# Side-chain replacements in a nanobody against ribosomal protein bL17

The target was bL17, a protein of the large subunit of the bacterial ribosome. Its site combined a helical surface of nonpolar and polar side chains with a neighbouring strand bearing lysines and threonines.

Target sequence: MRHRNTTKTLGRSKSAREAVLRDLATSIVVYEKIKTTEVKAKTVCPIVEKLITKAKAGDLTARRQLLSYFATEQPVNKLMEVLGPRYKSRNGGYTRIVKIGPRLGDGAPVVQIELV

Starting nanobody (VHH) sequence: QVQLVETGGGLVQPGGSLRLSCTASGFDFRFSDMNWVRQAPGKGLEWLSGILAYGGKTYYADSVKGRFTISRDNAKNTLYLQMNSLQPDDTAVYFCAKSEGYDADGPNPFGPLAYWGQGTQVTVSS

Backbone model:
């Protein structure tokens, strides 16, 4: 398995991928129903589930960790104030994927991600 | 209950300006995408503008770009539409609408318009 710290070229590719996933995770947290490609959905859903689990702790340590992941406060506020309390008694399974079908243009499989 | 109440409509002369307001209740306005739509007499619905909850990015139909400005005040749970350079063709009932969902990969990120206000009449006439 090839593990490397990012070079300029690979770092931009890895950093760009991380930015896309961060933006998508932000959208899921804020909007709770997101239409995107199936590949992106399967990649980001585990990330969102970990973020919600972290938010359930409800303490300053959790807030600081979430602030280090997101570019702005808004998704952190939503996680700490709304989603953490909502899922307090639920252990995992906070997201589901609903198939929609191929999109026009390139035919990529599209799904909707929903918070349960 | 989701409630959206538009105000600020009325009669205005061509070239004039109006500012519409939409007061929201029954949901967390901070995390909701908001839209303006109009219906001119005898015509279908025309989407005019939308503003995202996250980041506040704004979108406009070509018919109003440059003349209309959408904005929001989350502390007051209020959506605004500043309308400048109004013409008789802008005569319509103007609706505030809350969209649901988000299209991360589409050219327009707004989901379906799930909740609507009662509308406010704007009439542009001398």
């Amino acid at each position: 398995m090839r593990h490397r710290n990012t070079t300029k070229t690979l770092g931009r590719s890895k950093s760009a991928r991380e930015a896309v996933l961060r933006d998508l995770a932000t959208s899921i947290v804020v909007y709770e129903k997101i239409k995107t490609t199936e590949v992106k959905a399967k990649t980001v859903c585990p990330i969102v589930e970990k973020l919600i689990t972290k938010a359930k702790a409800g303490d300053l340590t959790a807030r600081r960790q979430l602030l280090s992941y997101f570019a702005t406060e808004q998704p952190v506020n939503k996680l700490m104030e709304v989603l953490g309390p909502r899922y307090k008694s639920r252990n995992g399974g906070y997201t589901r994927i609903v198939k929609i079908g191929p999109r026009l243009g390139d035919g990529a499989p599209v799904v909707q991600i929903e918070l349960v | 209950q989701v409630q959206l109440v538009e105000t600020g409509g009325g009669l205005v002369q061509p070239g004039g300006s109006l500012r519409l307001s939409c007061t929201a209740s029954g949901f967390d306005f901070r995390f909701s995408d908001m839209n303006w739509v109009r219906q001119a007499p005898g015509k279908g619905l025309e989407w005019l503008s939308g503003i995202l909850a996250y980041g506040g990015k704004t979108y406009y139909a070509d018919s109003v770009k440059g003349r209309f400005t959408i904005s929001r005040d989350n502390a007051k749970n209020t959506l605004y539409l500043q309308m400048n350079s109004l013409q008789p063709d802008d005569t319509a009932v103007y609706f505030c609408a809350k969209s649901e969902g988000y299209d991360a990969d589409g050219p327009n990120p707004f989901g379906p318009l799930a909740y609507w206000g009662q509308g406010t009449q704007v009439t542009v006439s001398s």

All structures and binding effects described here were inferred by computation, not observed in experiments. Residues are numbered sequentially along each chain, without an antibody numbering scheme.

In the starting model, the binder's first two binding loops, CDR1 and CDR2, met the helical surface through Arg30, Phe31, Asp33, Ala53 and Tyr54. The third loop, CDR3, followed the strand with Tyr102, Ala104 and Asp105. Each variant was compared with its parent, the best design up to that point.

## 1. Phe31→Asp

Replacing Phe31 in CDR1 with aspartate gave a poorer predicted binder, and the starting design remained the parent. The phenylalanine ring had rested against target Val30, Gln74 and Lys78, whereas the variant could not be placed reliably. A nearby lysine might seem to invite an acid, but much of a lysine side chain is hydrocarbon, and this patch probably needed a broad ring to cover it.

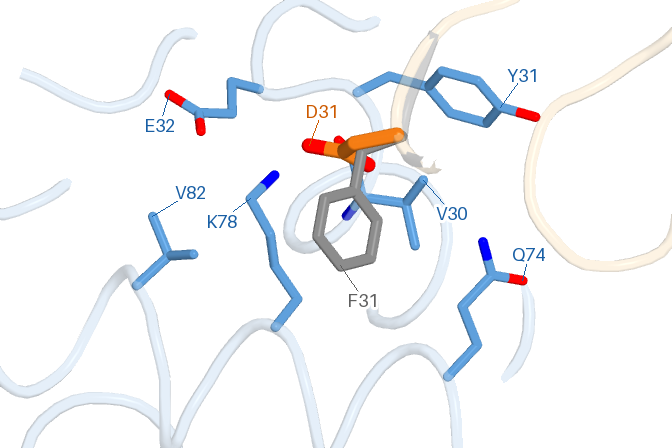
Phe31→Asp laid onto the parent's pose, with the old side chain gray, the new one orange and target residues, including Val30, Gln74 and Lys78, blue. Here and below, any dashes link polar atoms that lie close in one sampled model; the discussion ignores those that don't recur across predictions.

## 2. Phe31→Ile

With isoleucine at the same position, the nanobody was again a poorer predicted binder and was set aside. No dependable model of the complex emerged. Isoleucine is nonpolar but shorter than phenylalanine and branched near the backbone, which suggested that spanning target Val30, Gln74 and Lys78 took reach and a flat face as well as hydrophobicity.

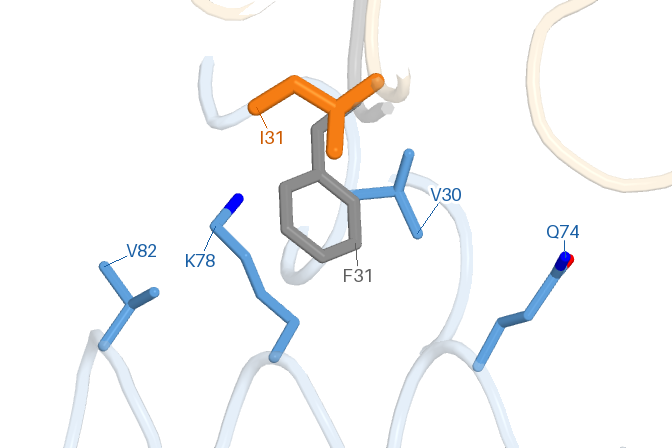
Phe31→Ile beside target Val30, Gln74, Lys78 and Val82.

## 3. Arg30→Ala

Trimming Arg30 in CDR1 to alanine produced a much poorer predicted binder, so arginine stayed. It had formed a salt bridge with target Glu81 and, through its backbone, a hydrogen bond to target Gln74. The variant's position on the target was uncertain. Because alanine could in principle still make the backbone bond, loss of the long, positive side chain was the likelier cause.

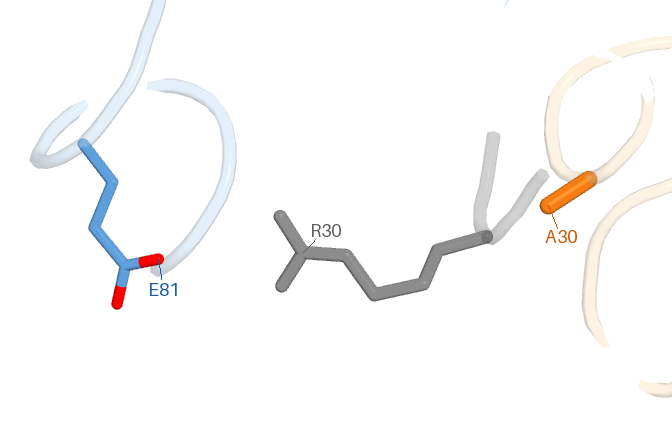
Arg30→Ala with target Glu81.

## 4. Tyr54→Phe

The Tyr54→Phe variant, altered in CDR2, was a poorer predicted binder and was not kept. The tyrosine had lain against target Thr26, Val30, Gln74 and Pro75, with hydrogen bonds from its backbone to target Tyr31 and from its side chain to target Thr72. The variant had no trustworthy pose, but since phenylalanine lacks only the hydroxyl, the bond to Thr72 probably helped to seat the ring.

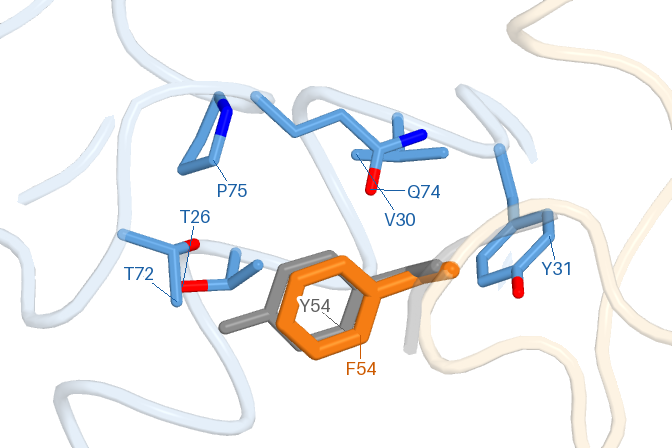
Tyr54→Phe among target Thr26, Val30, Tyr31, Thr72, Gln74 and Pro75.

## 5. Asp105→Ala

Alanine in place of Asp105 in CDR3 left predicted binding about the same, and the parent was retained. The aspartate had touched target Thr36, hydrogen-bonded to it and to the backbone of target Thr37, and paired with target Lys40.

Alanine gave up those polar links but sat against target Thr36 and Val110, while its backbone bonded to target Arg103 and the backbone of target Lys35. Binder Tyr102 lost contact with target Ser27. The new interactions seemed to offset the losses, showing how an unchanged outcome can conceal a rearranged interface.

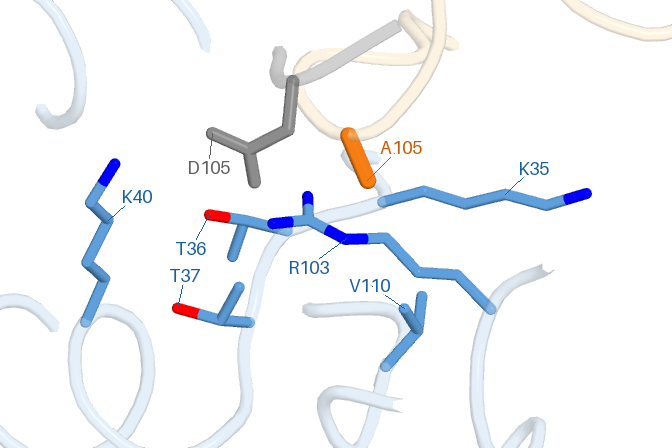
Asp105→Ala with target Lys35, Thr36, Thr37, Lys40, Arg103 and Val110.

## 6. Asp103→Tyr

Exchanging Asp103 in CDR3 for tyrosine made a poorer predicted binder, which was dropped. The aspartate had only grazed target Lys35, and the variant found no clear placement, so direct contacts explained little. An acid may have suited the positive surroundings, or the ring may have been too bulky for the loop.

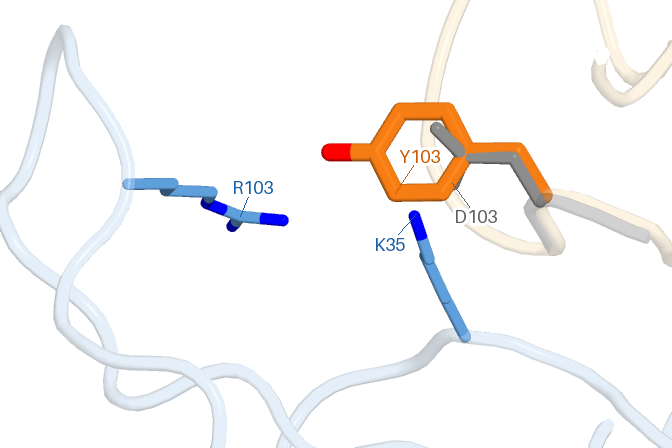
Asp103→Tyr near target Lys35 and Arg103.

## 7. Phe31→Tyr

Tyrosine in place of Phe31 in CDR1 yielded a much better predicted binder, which became the parent. The new ring covered the same target residues, Val30, Gln74 and Lys78, while binder Tyr54 gained packing against target Thr72.

That small difference did not fully account for so large a gain. Unlike aspartate and isoleucine, tyrosine preserved the aromatic face, and its hydroxyl may have suited the polar rim of the patch, although no new hydrogen bond appeared.

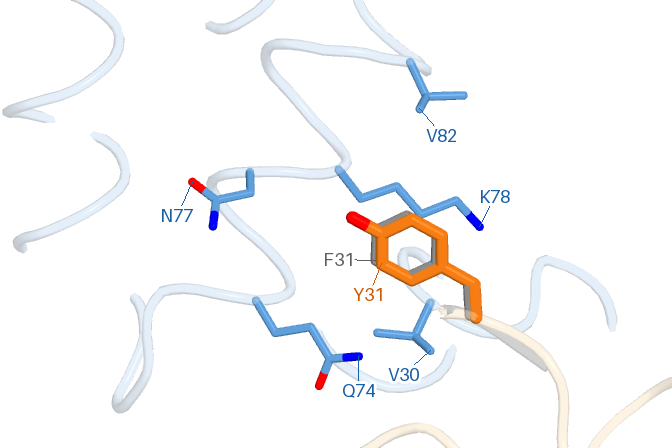
Phe31→Tyr beside target Val30, Gln74, Asn77, Lys78 and Val82.

## 8. Asp105→His

On the new parent, Asp105→His in CDR3 resulted in a much poorer predicted binder and was rejected. Aspartate's hydrogen bonds to target Thr36 and Thr37 and its salt bridge to target Lys40 gave way to an unreliable pose. As alanine had been tolerated in the earlier parent, lost charge was unlikely to be the whole reason. The ring perhaps fitted neither aspartate's arrangement nor alanine's.

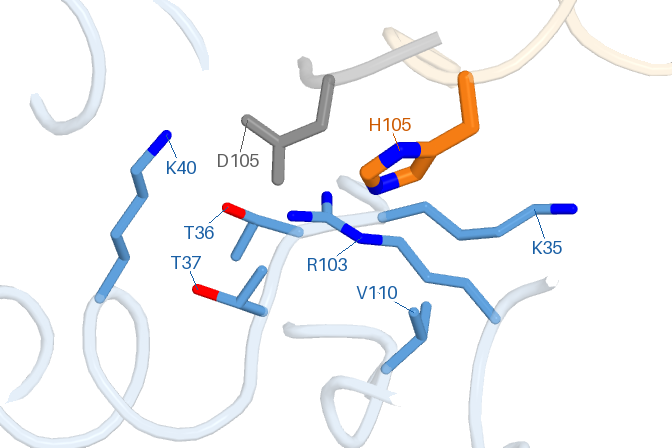
Asp105→His laid onto the parent's pose, near target Thr36, Thr37 and Lys40.

## 9. Gly101→Glu

A much poorer predicted binder came from replacing Gly101 in CDR3 with glutamate, so glycine was kept. It had made only a glancing contact with target Lys33. Glutamate leaned on that lysine without forming a salt bridge, while binder Tyr102 lost its backbone pairing with the same residue and binder Tyr54 lost its packing on target Tyr31. Glycine's small size or flexibility probably let the loop lie properly along the strand.

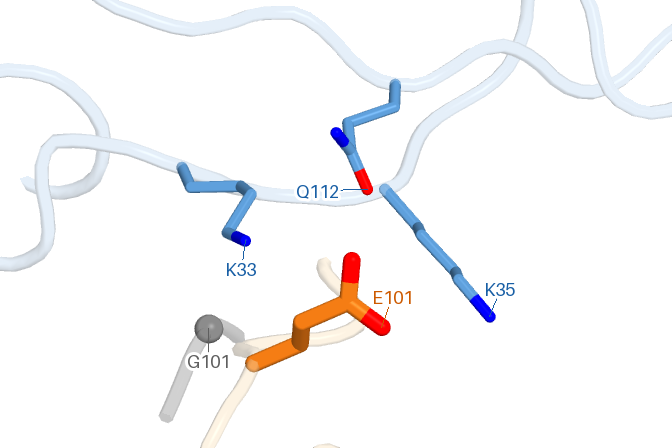
Gly101→Glu with target Lys33, Lys35 and Gln112.

## 10. Asp105→Asn

The variant with asparagine for Asp105 in CDR3 was a much poorer predicted binder, leaving the parent unchanged. Asparagine resembles aspartate in shape, but it cannot form the salt bridge to target Lys40, and it offers target Thr36 and Thr37 a different hydrogen-bonding pattern. No convincing pose emerged. One reading was that a polar group here paid its way only as a carboxylate, whereas alanine was small enough to settle differently.

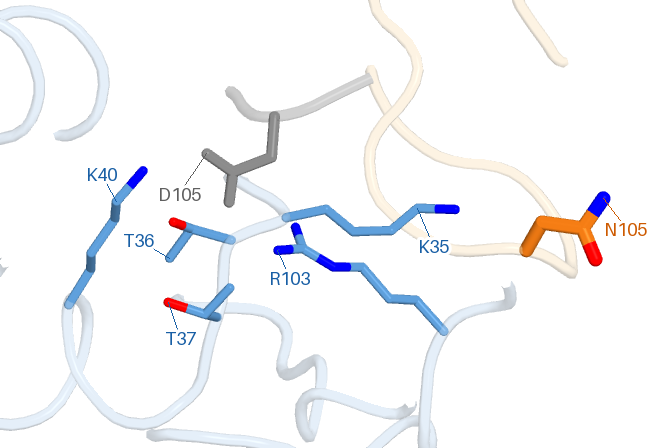
Asp105→Asn laid onto the parent's pose, near target Thr36, Thr37 and Lys40.

## 11. Tyr54→Asp

Changing Tyr54 in CDR2 to aspartate led to a much poorer predicted binder, and tyrosine stayed. In the parent it contacted target Thr26, Val30, Tyr31, Thr72, Gln74 and Pro75, whereas the variant could not be positioned with confidence. Phenylalanine had removed only the hydroxyl. Aspartate also removed the ring and brought a charge to an uncharged surface, which plausibly explained the heavier penalty.

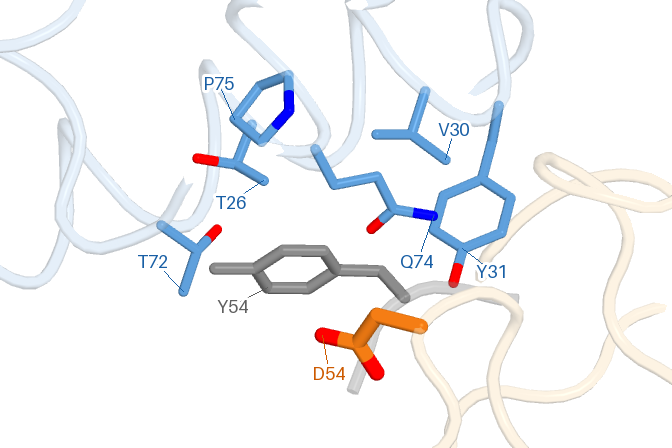
Tyr54→Asp among target Thr26, Val30, Tyr31, Thr72, Gln74 and Pro75.

## 12. Glu100→Asp

Shortening Glu100 in CDR3 to aspartate gave a better predicted binder, and this variant, still carrying Phe31→Tyr, became the parent. Glutamate had made no lasting contact with the target, but aspartate lay against target Lys33 and formed a salt bridge with it. The charge was unchanged, so the gain probably came from geometry, with a shorter, less mobile side chain holding the carboxylate where the lysine could meet it.

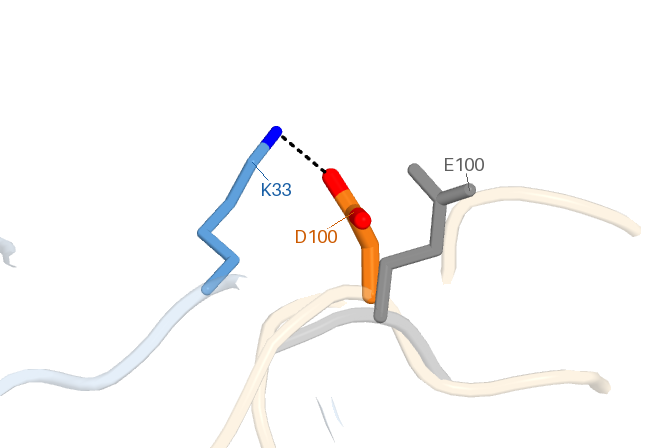
Glu100→Asp with target Lys33.

## 13. Ala104→Leu

With leucine replacing Ala104 in CDR3, the design was a much poorer predicted binder and went no further. Alanine had made a backbone-to-backbone hydrogen bond with target Lys35. Leucine lost it and instead reached target Leu24, Ile34 and Thr36.

Elsewhere, binder Arg30 and Ala53 lost their backbone bonds to target Gln74 and Tyr31, respectively, and binder Tyr31 parted from target Val30. Making room for leucine apparently shifted the nanobody, costing more than the added hydrophobic contact returned.

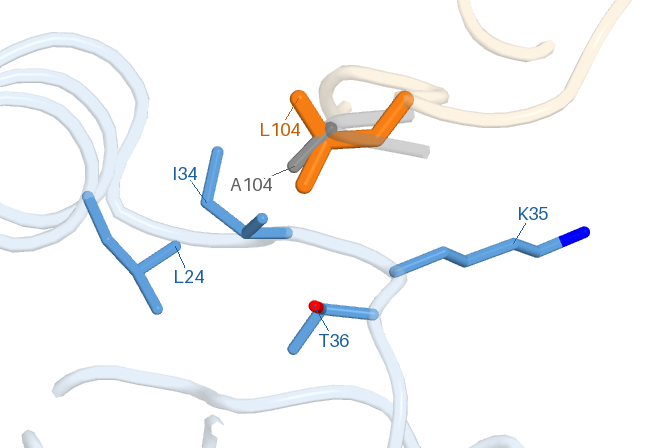
Ala104→Leu beside target Leu24, Ile34, Lys35 and Thr36.

## 14. Tyr31→Phe

Returning binder Tyr31 in CDR1 to phenylalanine made a poorer predicted binder, so tyrosine was retained. Either ring touched target Val30, Gln74 and Lys78, but binder Asp100 no longer packed against target Lys33. The local contacts again left the preference unexplained, though the hydroxyl may have subtly influenced how the whole nanobody sat.

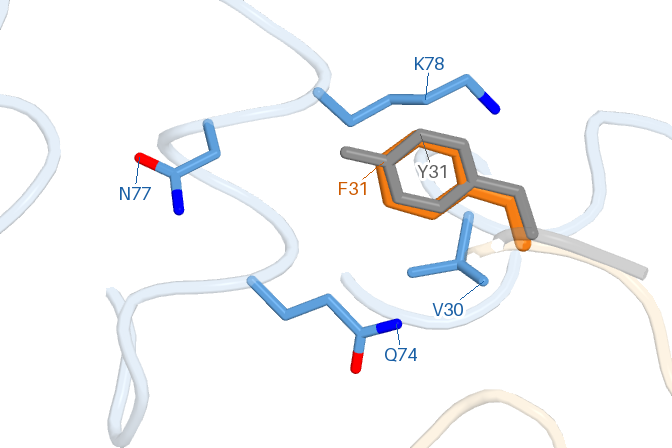
Binder Tyr31→Phe beside target Val30, Gln74, Asn77 and Lys78.

## 15. Thr58→Ile

The CDR2 replacement Thr58→Ile produced a poorer predicted binder and was not adopted. Neither residue had a stable contact with the target, yet the salt bridge between binder Arg30 and target Glu81 disappeared. The effect was presumably indirect, perhaps a change in loop shape when a hydroxyl gave way to a larger nonpolar group.

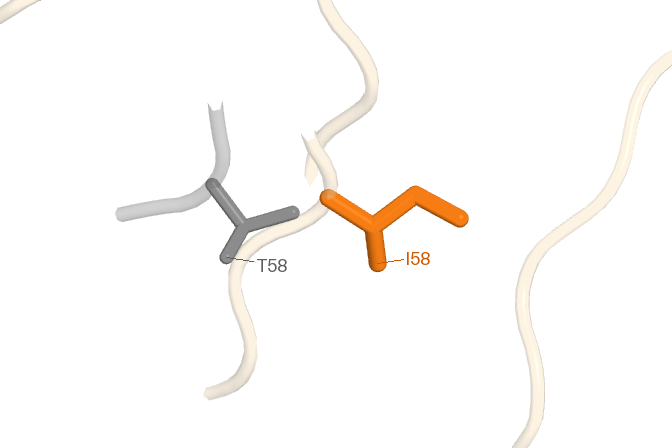
Thr58→Ile, with no target residue near enough to be drawn.

## 16. Asp33→Glu

Lengthening Asp33 in CDR1 to glutamate gave a much poorer predicted binder, and the parent stood. Aspartate had both touched target Tyr31 and hydrogen-bonded to it, whereas glutamate kept only the touch. Binder Arg30 also lost its backbone bond to target Gln74, and binder Tyr54 its packing on target Tyr31. The extra methylene probably carried the carboxylate past its partner and disturbed its neighbours.

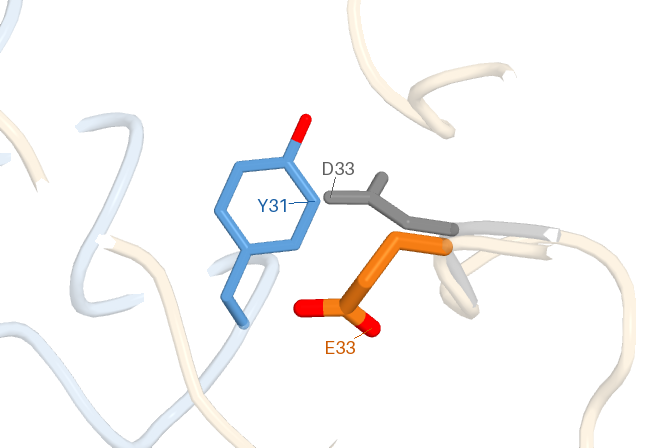
Asp33→Glu with target Tyr31.

## The resulting design

The best design was variant 12, carrying Phe31→Tyr + Glu100→Asp. It was a much better predicted binder than the starting nanobody, and its interface was modelled with moderate confidence.

Final sequence: QVQLVETGGGLVQPGGSLRLSCTASGFDFRYSDMNWVRQAPGKGLEWLSGILAYGGKTYYADSVKGRFTISRDNAKNTLYLQMNSLQPDDTAVYFCAKSDGYDADGPNPFGPLAYWGQGTQVTVSS

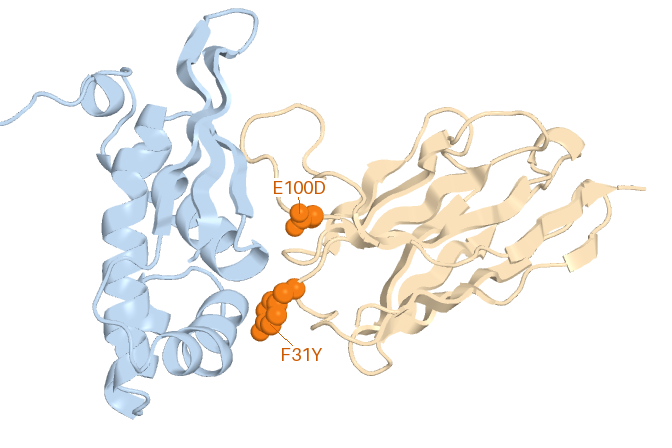
The whole final complex, with the target pale blue, the binder pale orange and the side chains from Phe31→Tyr + Glu100→Asp as orange spheres.

## What bL17 wants from a binder

On the helical surface, the predictions favored tyrosines at binder positions 31 and 54, the first covering target Val30, Gln74 and Lys78, the second packing broadly and hydrogen-bonding to target Thr72. Even phenylalanine fell short at both. Beside them, the models preferred arginine at binder position 30 to reach target Glu81, and aspartate at 33 to bond with target Tyr31.

Along the strand, the predictions favored backbone pairing through binder Tyr102 and Ala104, flanked by short acids. In the final model, binder Asp100, Asp103 and Asp105 formed salt bridges with target Lys33, Lys35 and Lys40, respectively, although alanine was tolerated at 105 in the starting design.

The binder changes that the predictions disfavored included removing either ring at 31 or 54, using the longer acid at 33 or 100, and placing tyrosine at 103 or histidine or asparagine at 105. Isoleucine at 58 also hurt, despite lying outside the interface. Positions 101 and 104 fared best when small, as the larger side chains tried there gained local contacts while backbone hydrogen bonds to the target were lost.